# Mutating a minibinder against a Niabella DinB superfamily protein

Target, a DinB superfamily protein from Niabella (possibly a single domain of it): MKRTELIAQHLIEVHEGNNWTSVAIADTISDIGWSEAFAPVPFSPNTIALLLGHIAYWNRIVAERGRGITPVIAGHNGFEVPEAGTGSWEKLKEVLFRSARELAEVIRQFDEAKLEMPVLPEHSSAYKNFQGQVEHAHYHLGQIVMIKKYLRSAG

Starting binder, 93 residues: DDFFDDFSFYVQEFLDFIRMLLPIFEHDFDGIFSSKDIYILVFGFVRFVSFFNSDEKLTKFIEKLLKVFETGDKDKKIKELKKILKELEEFEQ

Folding the sequences together gives this model.
Amino acid sequence: MKRTELIAQHLIEVHEGNNWTSVAIADTISDIGWSEAFAPVPFSPNTIALLLGHIAYWNRIVAERGRGITPVIAGHNGFEVPEAGTGSWEKLKEVLFRSARELAEVIRQFDEAKLEMPVLPEHSSAYKNFQGQVEHAHYHLGQIVMIKKYLRSAG
Amino acid sequence: DDFFDDFSFYVQEFLDFIRMLLPIFEHDFDGIFSSKDIYILVFGFVRFVSFFNSDEKLTKFIEKLLKVFETGDKDKKIKELKKILKELEEFEQ
Repeated sequence: MKRTELIAQHLIEVHEGNNWTSVAIADTISDIGWSEAFAPVPFSPNTIALLLGHIAYWNRIVAERGRGITPVIAGHNGFEVPEAGTGSWEKLKEVLFRSARELAEVIRQFDEAKLEMPVLPEHSSAYKNFQGQVEHAHYHLGQIVMIKKYLRSAG
Repeated sequence: DDFFDDFSFYVQEFLDFIRMLLPIFEHDFDGIFSSKDIYILVFGFVRFVSFFNSDEKLTKFIEKLLKVFETGDKDKKIKELKKILKELEEFEQ
């Protein structure tokens, strides 16, 4: 199996799961309503919605880099979400999973021989960008799980 | 300003992580979080920063963080996390 295919599978697995007992974003948020997604917690400045937006934002930034495009990095760093509500929550989830599938396809099409080369001039390698976003998503998933557990137990 | 290419950004991620952990231990939040919940969170962070890290100083902070979880004493964990936080804040400057 190509390294690019393996990385793309890992990215999809952290978002959508792999039929094992491992935690994935899709399973974690499947029963979260909009009020929980936008609810604040005392141990983090981030909500579940903000974390999803941030992950989706970086999925798209890394996808553009994989296409050879230098994206402008916004000051909000992807921590920007629309006004709270059912519609915005459903849209945010749709955006997240679409961004992951788009990034996975960019990774699959990427020339494996270039993985250890800078993804763009003066940037880290394509491998660090692609696999790094997988690790980044896992880290924020851990935060989402903690926030969910707090909200479900604090009632 | 580039999330994956800026060393100072990873120092800030470390600061933010410790600042999240401290309230979890200090306030206990009515015992909501198990040791397993905390270990999953910490290992996710360590995997993330270790993946990018080539700096010896940041490696030392990762080692210090992991060592905190070798003790069972919550008050000692809080003390060590506060020490790591102070050292990171001084390092950032």

The site was mostly helical. Two binder helices lay along the target stretch from Y127 to S153, covering Y139 and M146 and reaching a target loop at P42 and F43. The binder's N-terminal loop sat against target W58, R65, H123 and S124. All structures and binding outcomes here came from computational prediction, and none was measured. Each candidate was made from the best design so far, called the baseline, and compared with it.

## 1. F9Y and F29V

Computed binding was essentially unaltered by F9Y with F29V, so neither was kept. Binder position 9 had no stable target contact with either ring. Binder F29 had rested against target P42, F43 and Y150, and valine gave up all three. New contacts elsewhere, including binder I24 against target M146, may have compensated.

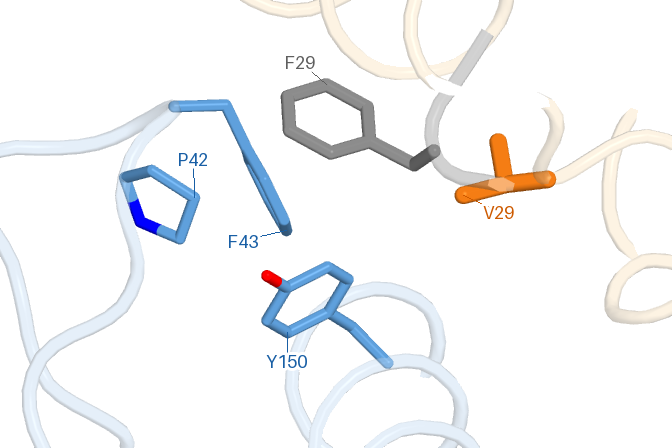
F29V beside target P42, F43 and Y150, with the old side chain gray, the new one orange and target residues blue. Only one of the repeated predictions is pictured each time, with dashes for its possible hydrogen bonds; the discussion ignores those that don't recur across predictions.

## 2. F17A and F52V

The F17A/F52V variant's predicted engagement faded, and the baseline stayed. In the binder's first helix, F17 had covered target Y139, which alanine only grazed. In the second, F52 had lain against target K128 and G132, whereas valine made just a backbone hydrogen bond to K128. Lost hydrophobic coverage is a plausible cause, but the two mutations' effects cannot be separated.

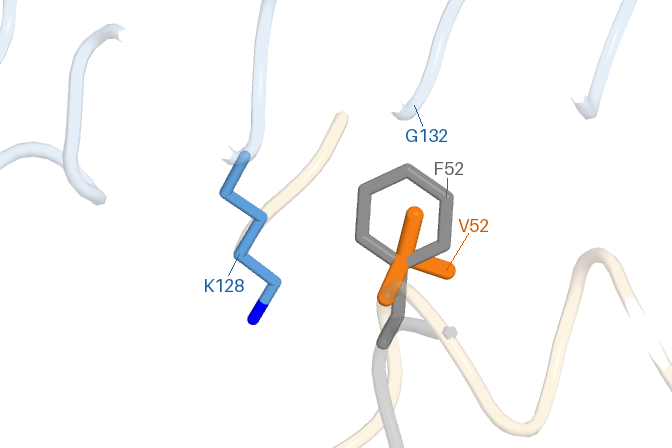
F52V with target K128 and G132.

## 3. F51L

F51L was modelled as a neutral change and was not carried forward. Binder F51 had spread across target Y127, K128, Q131, G132 and E135, while leucine reached only Q131. That broad footprint apparently contributed less than its size suggested.

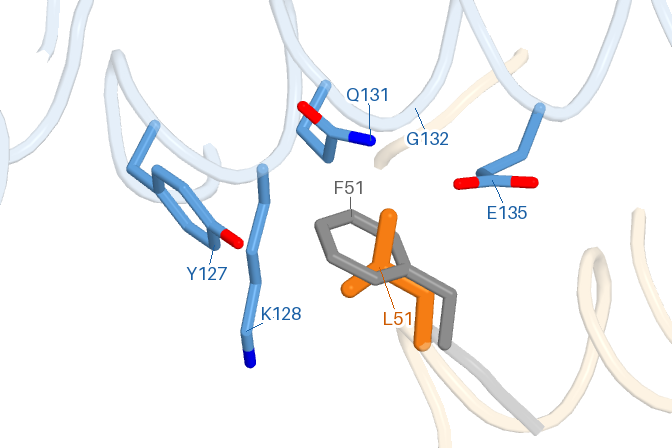
F51L with target Y127, K128, Q131, G132 and E135.

## 4. P23K

For P23K, the computation gave tighter binding, making it the new baseline. Proline in the binder's first helix had only brushed target F43, and lysine packed against the ring. Lysine's long hydrocarbon stem suits an aromatic surface. Replacing proline also restores a backbone NH, which may have steadied the helix.

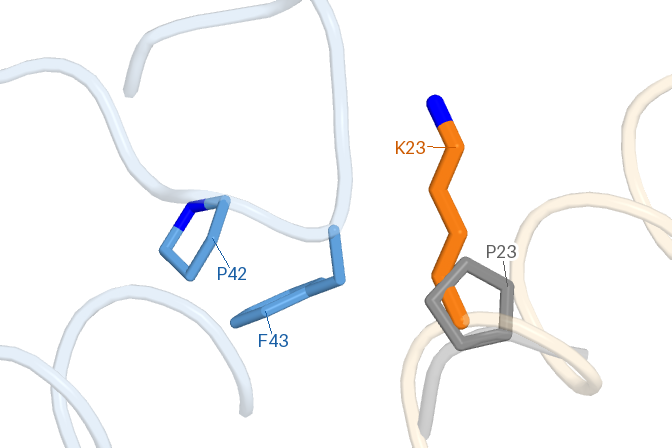
P23K beside target P42 and F43.

## 5. D1S and F4I

With D1S and F4I, predicted engagement intensified, and both joined the baseline. Binder D1 had hardly reached target I73, whereas S1 made a backbone hydrogen bond to target N77. Binder F4 had contacted target W58, V62, G132 and Q133. Isoleucine kept W58, picked up target N129 and made a backbone hydrogen bond to target S124.

Elsewhere, binder D2 settled against target W58, and binder E13 gained packing and a hydrogen bond with target Y139. The loop may have seated better, though neither mutation can be credited alone.

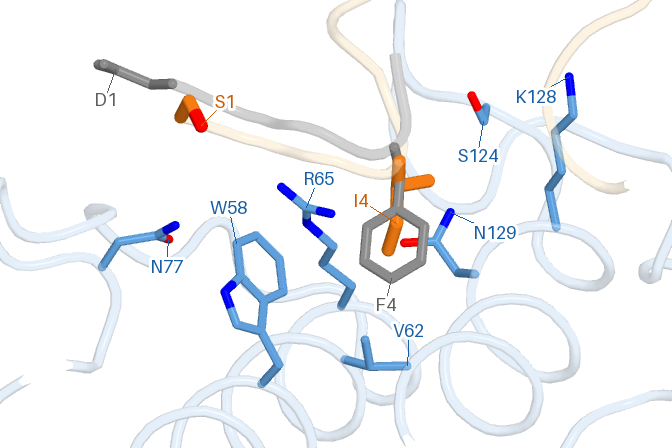
F4I and D1S among target W58, V62, R65, N77, S124, K128 and N129.

## 6. F3Y and F48L

F3Y with F48L came out about neutral in the prediction, leaving the baseline unchanged. Binder Y3 preserved the ring's contacts with target W58 and H136 and added hydrogen bonds to target Q133. Binder L48 met target E135, H136 and Y139, just as phenylalanine had. Both replacements seemed to do the original jobs, with no evident net gain from the added bonds.

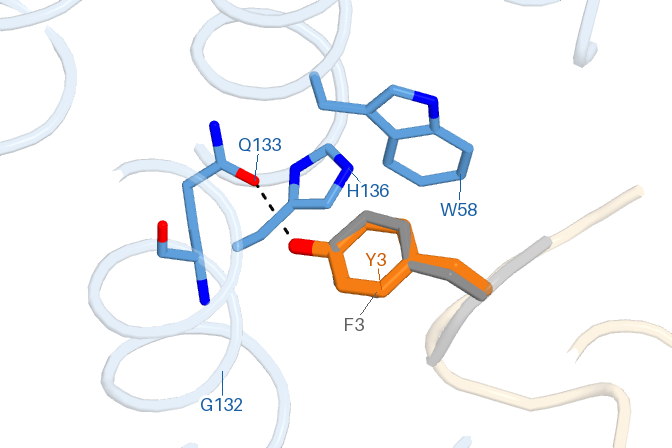
F3Y with target W58, G132, Q133 and H136.

## 7. E13D

Computed binding was far weaker for E13D, which was dropped. Binder E13 had leaned on target Y139 and hydrogen-bonded to it, while aspartate held no lasting contact. The bond from binder S1 to target N77 also disappeared. Aspartate has the same charge but is one methylene shorter, so reach was probably the issue.

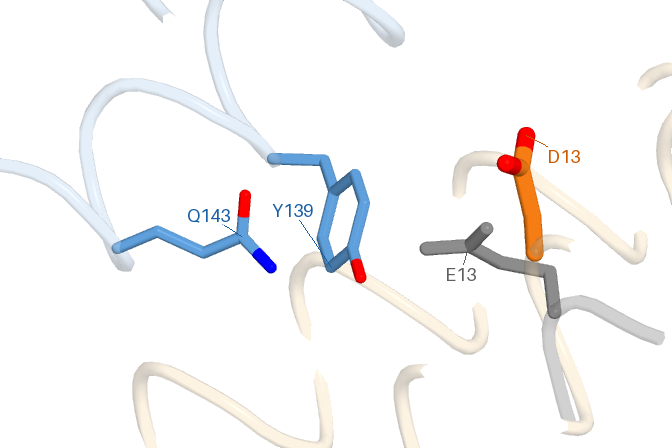
E13D near target Y139 and Q143.

## 8. F52L

The F52L variant's modelled engagement remained steady, and the baseline kept F52. Leucine left target G132 but still lay against target K128, adding a backbone hydrogen bond to it. Binder F3 picked up G132, and binder I4 and Y10 bonded to K128.

These gains may have offset losses elsewhere: binder I4 let go of target W58 and S124, and binder E13 lost its hydrogen bond to target Y139. That bond alone therefore probably did not explain candidate 7.

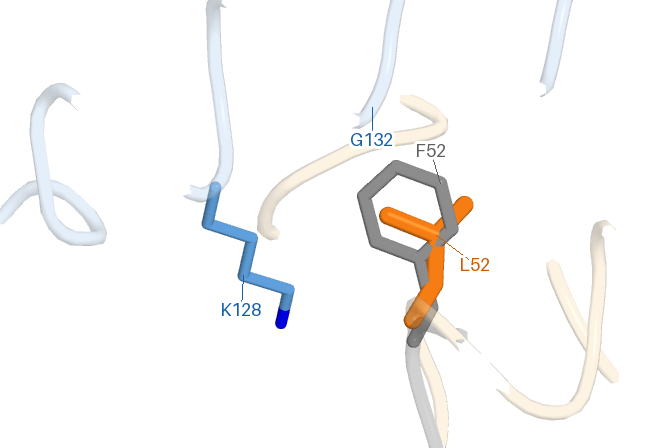
F52L with target K128 and G132.

## 9. F3T

F3T was predicted to be a worse binder and was set aside. Binder F3 had bridged target W58 and H136, but threonine sat against target R65 and H123. Binder D2 lost its W58 contact and its salt bridge to R65, and binder S1 lost its bond to target N77. A large ring at position 3 appeared to anchor the surrounding loop.

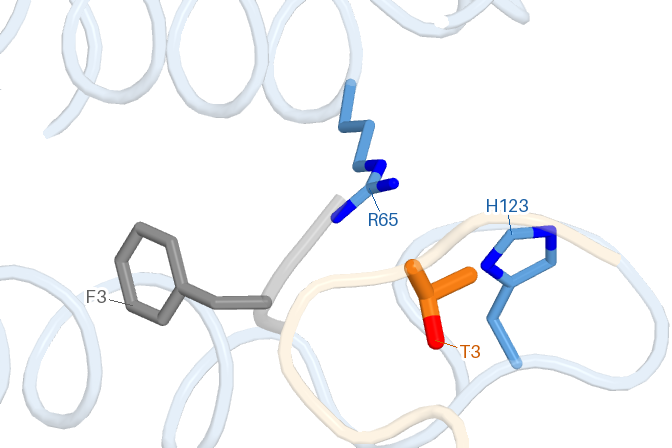
F3T with target R65 and H123, the old binder overlaid on the new pose.

## 10. F48H

The calculation for F48H gave much weaker binding, so the baseline held. Histidine retained target H136 and Y139 but lost target E135. The binder's loop also shed contacts, with S1, D2 and F3 leaving target N77, W58 and H136, respectively. Since leucine was tolerated here alongside F3Y, hydrophobic character probably mattered more than having a ring.

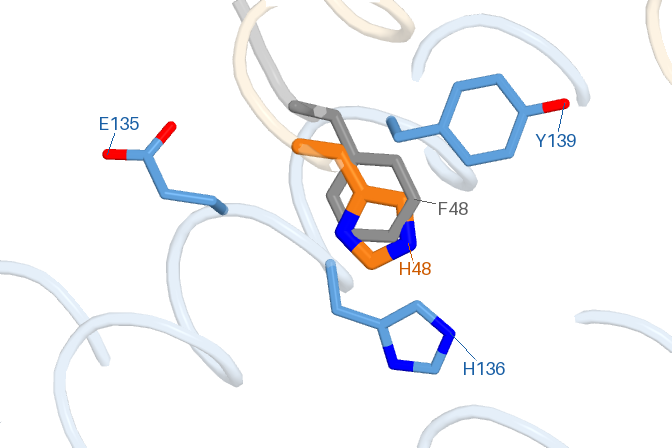
F48H against target E135, H136 and Y139.

## 11. D37E

The D37E variant's engagement was predicted to strengthen, and it became the baseline. In the binder's second helix, D37 had packed against target K149 and formed a salt bridge with it. Glutamate lost the bridge but kept the packing and extended it to target V145.

Nearby, binder I24, H27 and F29 gained target M146, P42 and K149, respectively, while F29 left P42 and binder I32 left target Y150 and S153. The extra methylene may have improved the local fit enough to outweigh these losses.

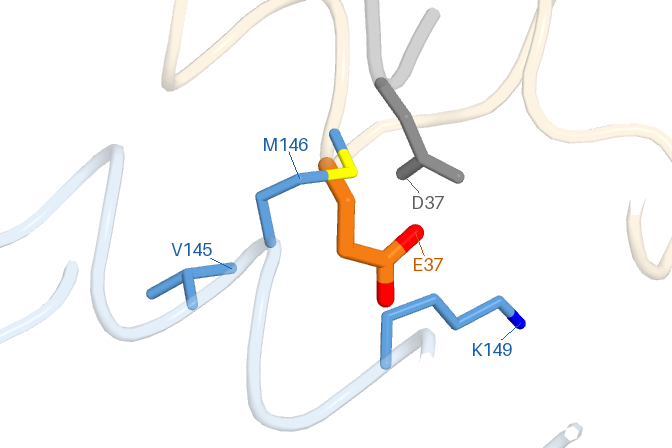
D37E beside target V145, M146 and K149.

## 12. F3T and D5A

F3T with D5A was modelled as a far worse binder and was discarded. Binder T3 traded the ring's contacts with target W58 and H136 for hydrogen bonds to the backbone of target E122. Alanine could not replace binder D5's hydrogen bonds to target H123 and S124. The pose shifted, and binder D6 took over from D2 in the salt bridge with target R65. Removing two neighboring anchors plausibly let the loop slip.

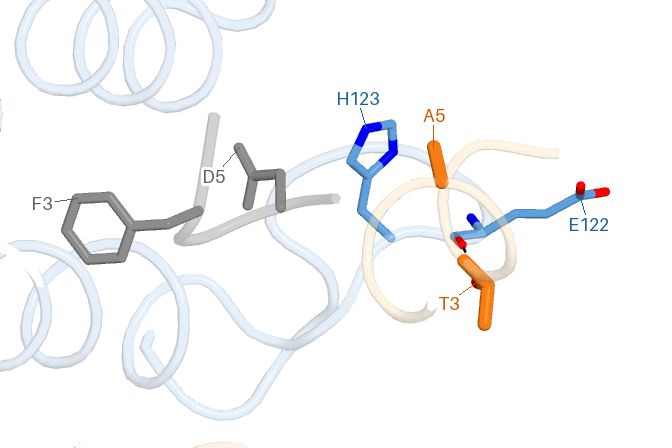
F3T and D5A with target E122 and H123, the old binder overlaid on the new pose.

## 13. D5Y

Weaker binding was computed for D5Y, so aspartate stayed. Tyrosine still hydrogen-bonded to target H123 and the S124 backbone, and packed against both residues, but lost the other bond to S124. Binder I4 also came away from target W58 and S124. The bulky ring may have crowded the loop, although candidate 8 tolerated the same I4 losses, so the contacts explain this only partly.

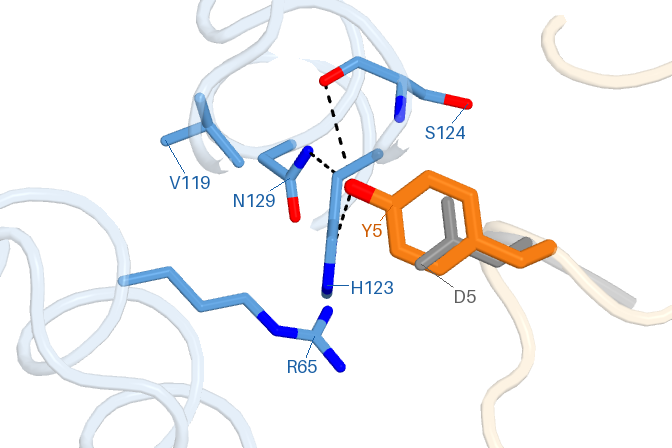
D5Y among target R65, V119, H123, S124 and N129.

## 14. F3T and E13D

Predicted engagement fell sharply with F3T and E13D, and the baseline stood. Neither new residue held a stable contact, so binder F3's packing with target W58 and H136 vanished along with binder E13's bond to target Y139. Binder D2 also lost target W58, R65 and I73. Each mutation had been unfavorable alone, and nothing suggested that they compensated for each other.

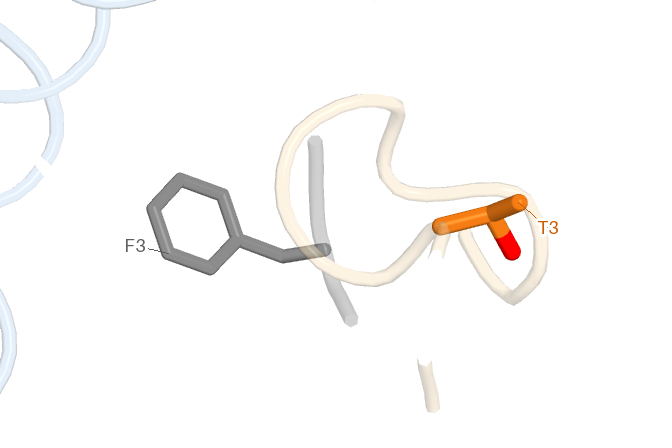
F3T with the old binder overlaid on the new pose and no target residue near enough to draw.

## 15. I24M and G44A

I24M with G44A was expected to be a poorer binder and was not kept. Methionine contacted target F43 and M146, as isoleucine had. Binder G44 had skimmed target Y139, and alanine only skimmed that residue and target H138. Binder F29 lost target K149 and S153, while binder I32 regained target Y150 and S153. These exchanges did not clearly explain the result or implicate either mutation.

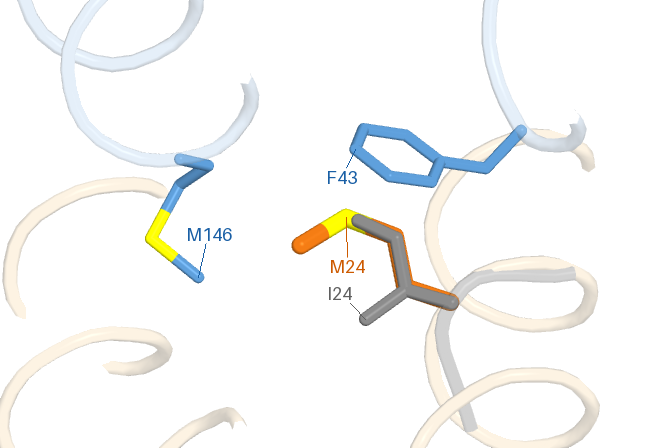
I24M beside target F43 and M146.

## The resulting design

The best design was candidate 11, carrying D1S, F4I, P23K and D37E. Its predicted binding was far better than that of the starting design, and its interface was modelled with confidence.

Final sequence: SDFIDDFSFYVQEFLDFIRMLLKIFEHDFDGIFSSKEIYILVFGFVRFVSFFNSDEKLTKFIEKLLKVFETGDKDKKIKELKKILKELEEFEQ

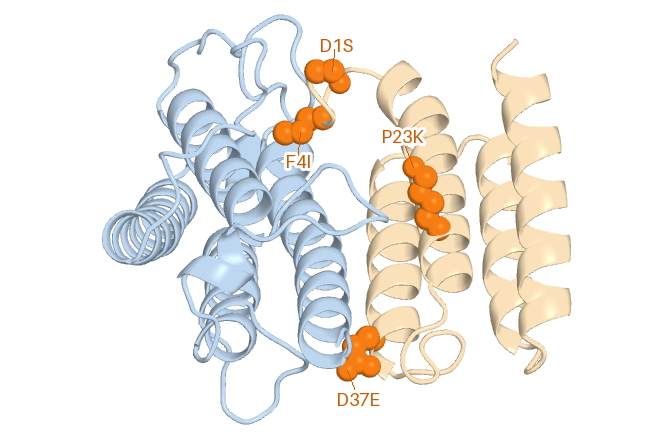
The whole final complex, with the target pale blue, the binder pale orange and side chains that differ from the start as orange spheres.

## What this target wants from a binder

In the binder's N-terminal loop, the predictions favored an aromatic residue at position 3 against target W58 and H136, and aspartate at 5 bonding to target H123 and S124. Serine at 1 and isoleucine at 4 were favored as a pair.

Along the binder's helices, they favored glutamate's reach at 13 toward target Y139 and at 37 toward target V145 and K149. They also favored a hydrophobic side chain at 48 over target E135, H136 and Y139, and lysine over proline at 23 beside target F43. Binder positions 51 and 52 each accepted leucine, and 29 seemed forgiving too.

The predictions argued against threonine at binder position 3, tyrosine at 5, a shortened acid at 13 and histidine at 48, as well as the pairs F17A/F52V and I24M/G44A.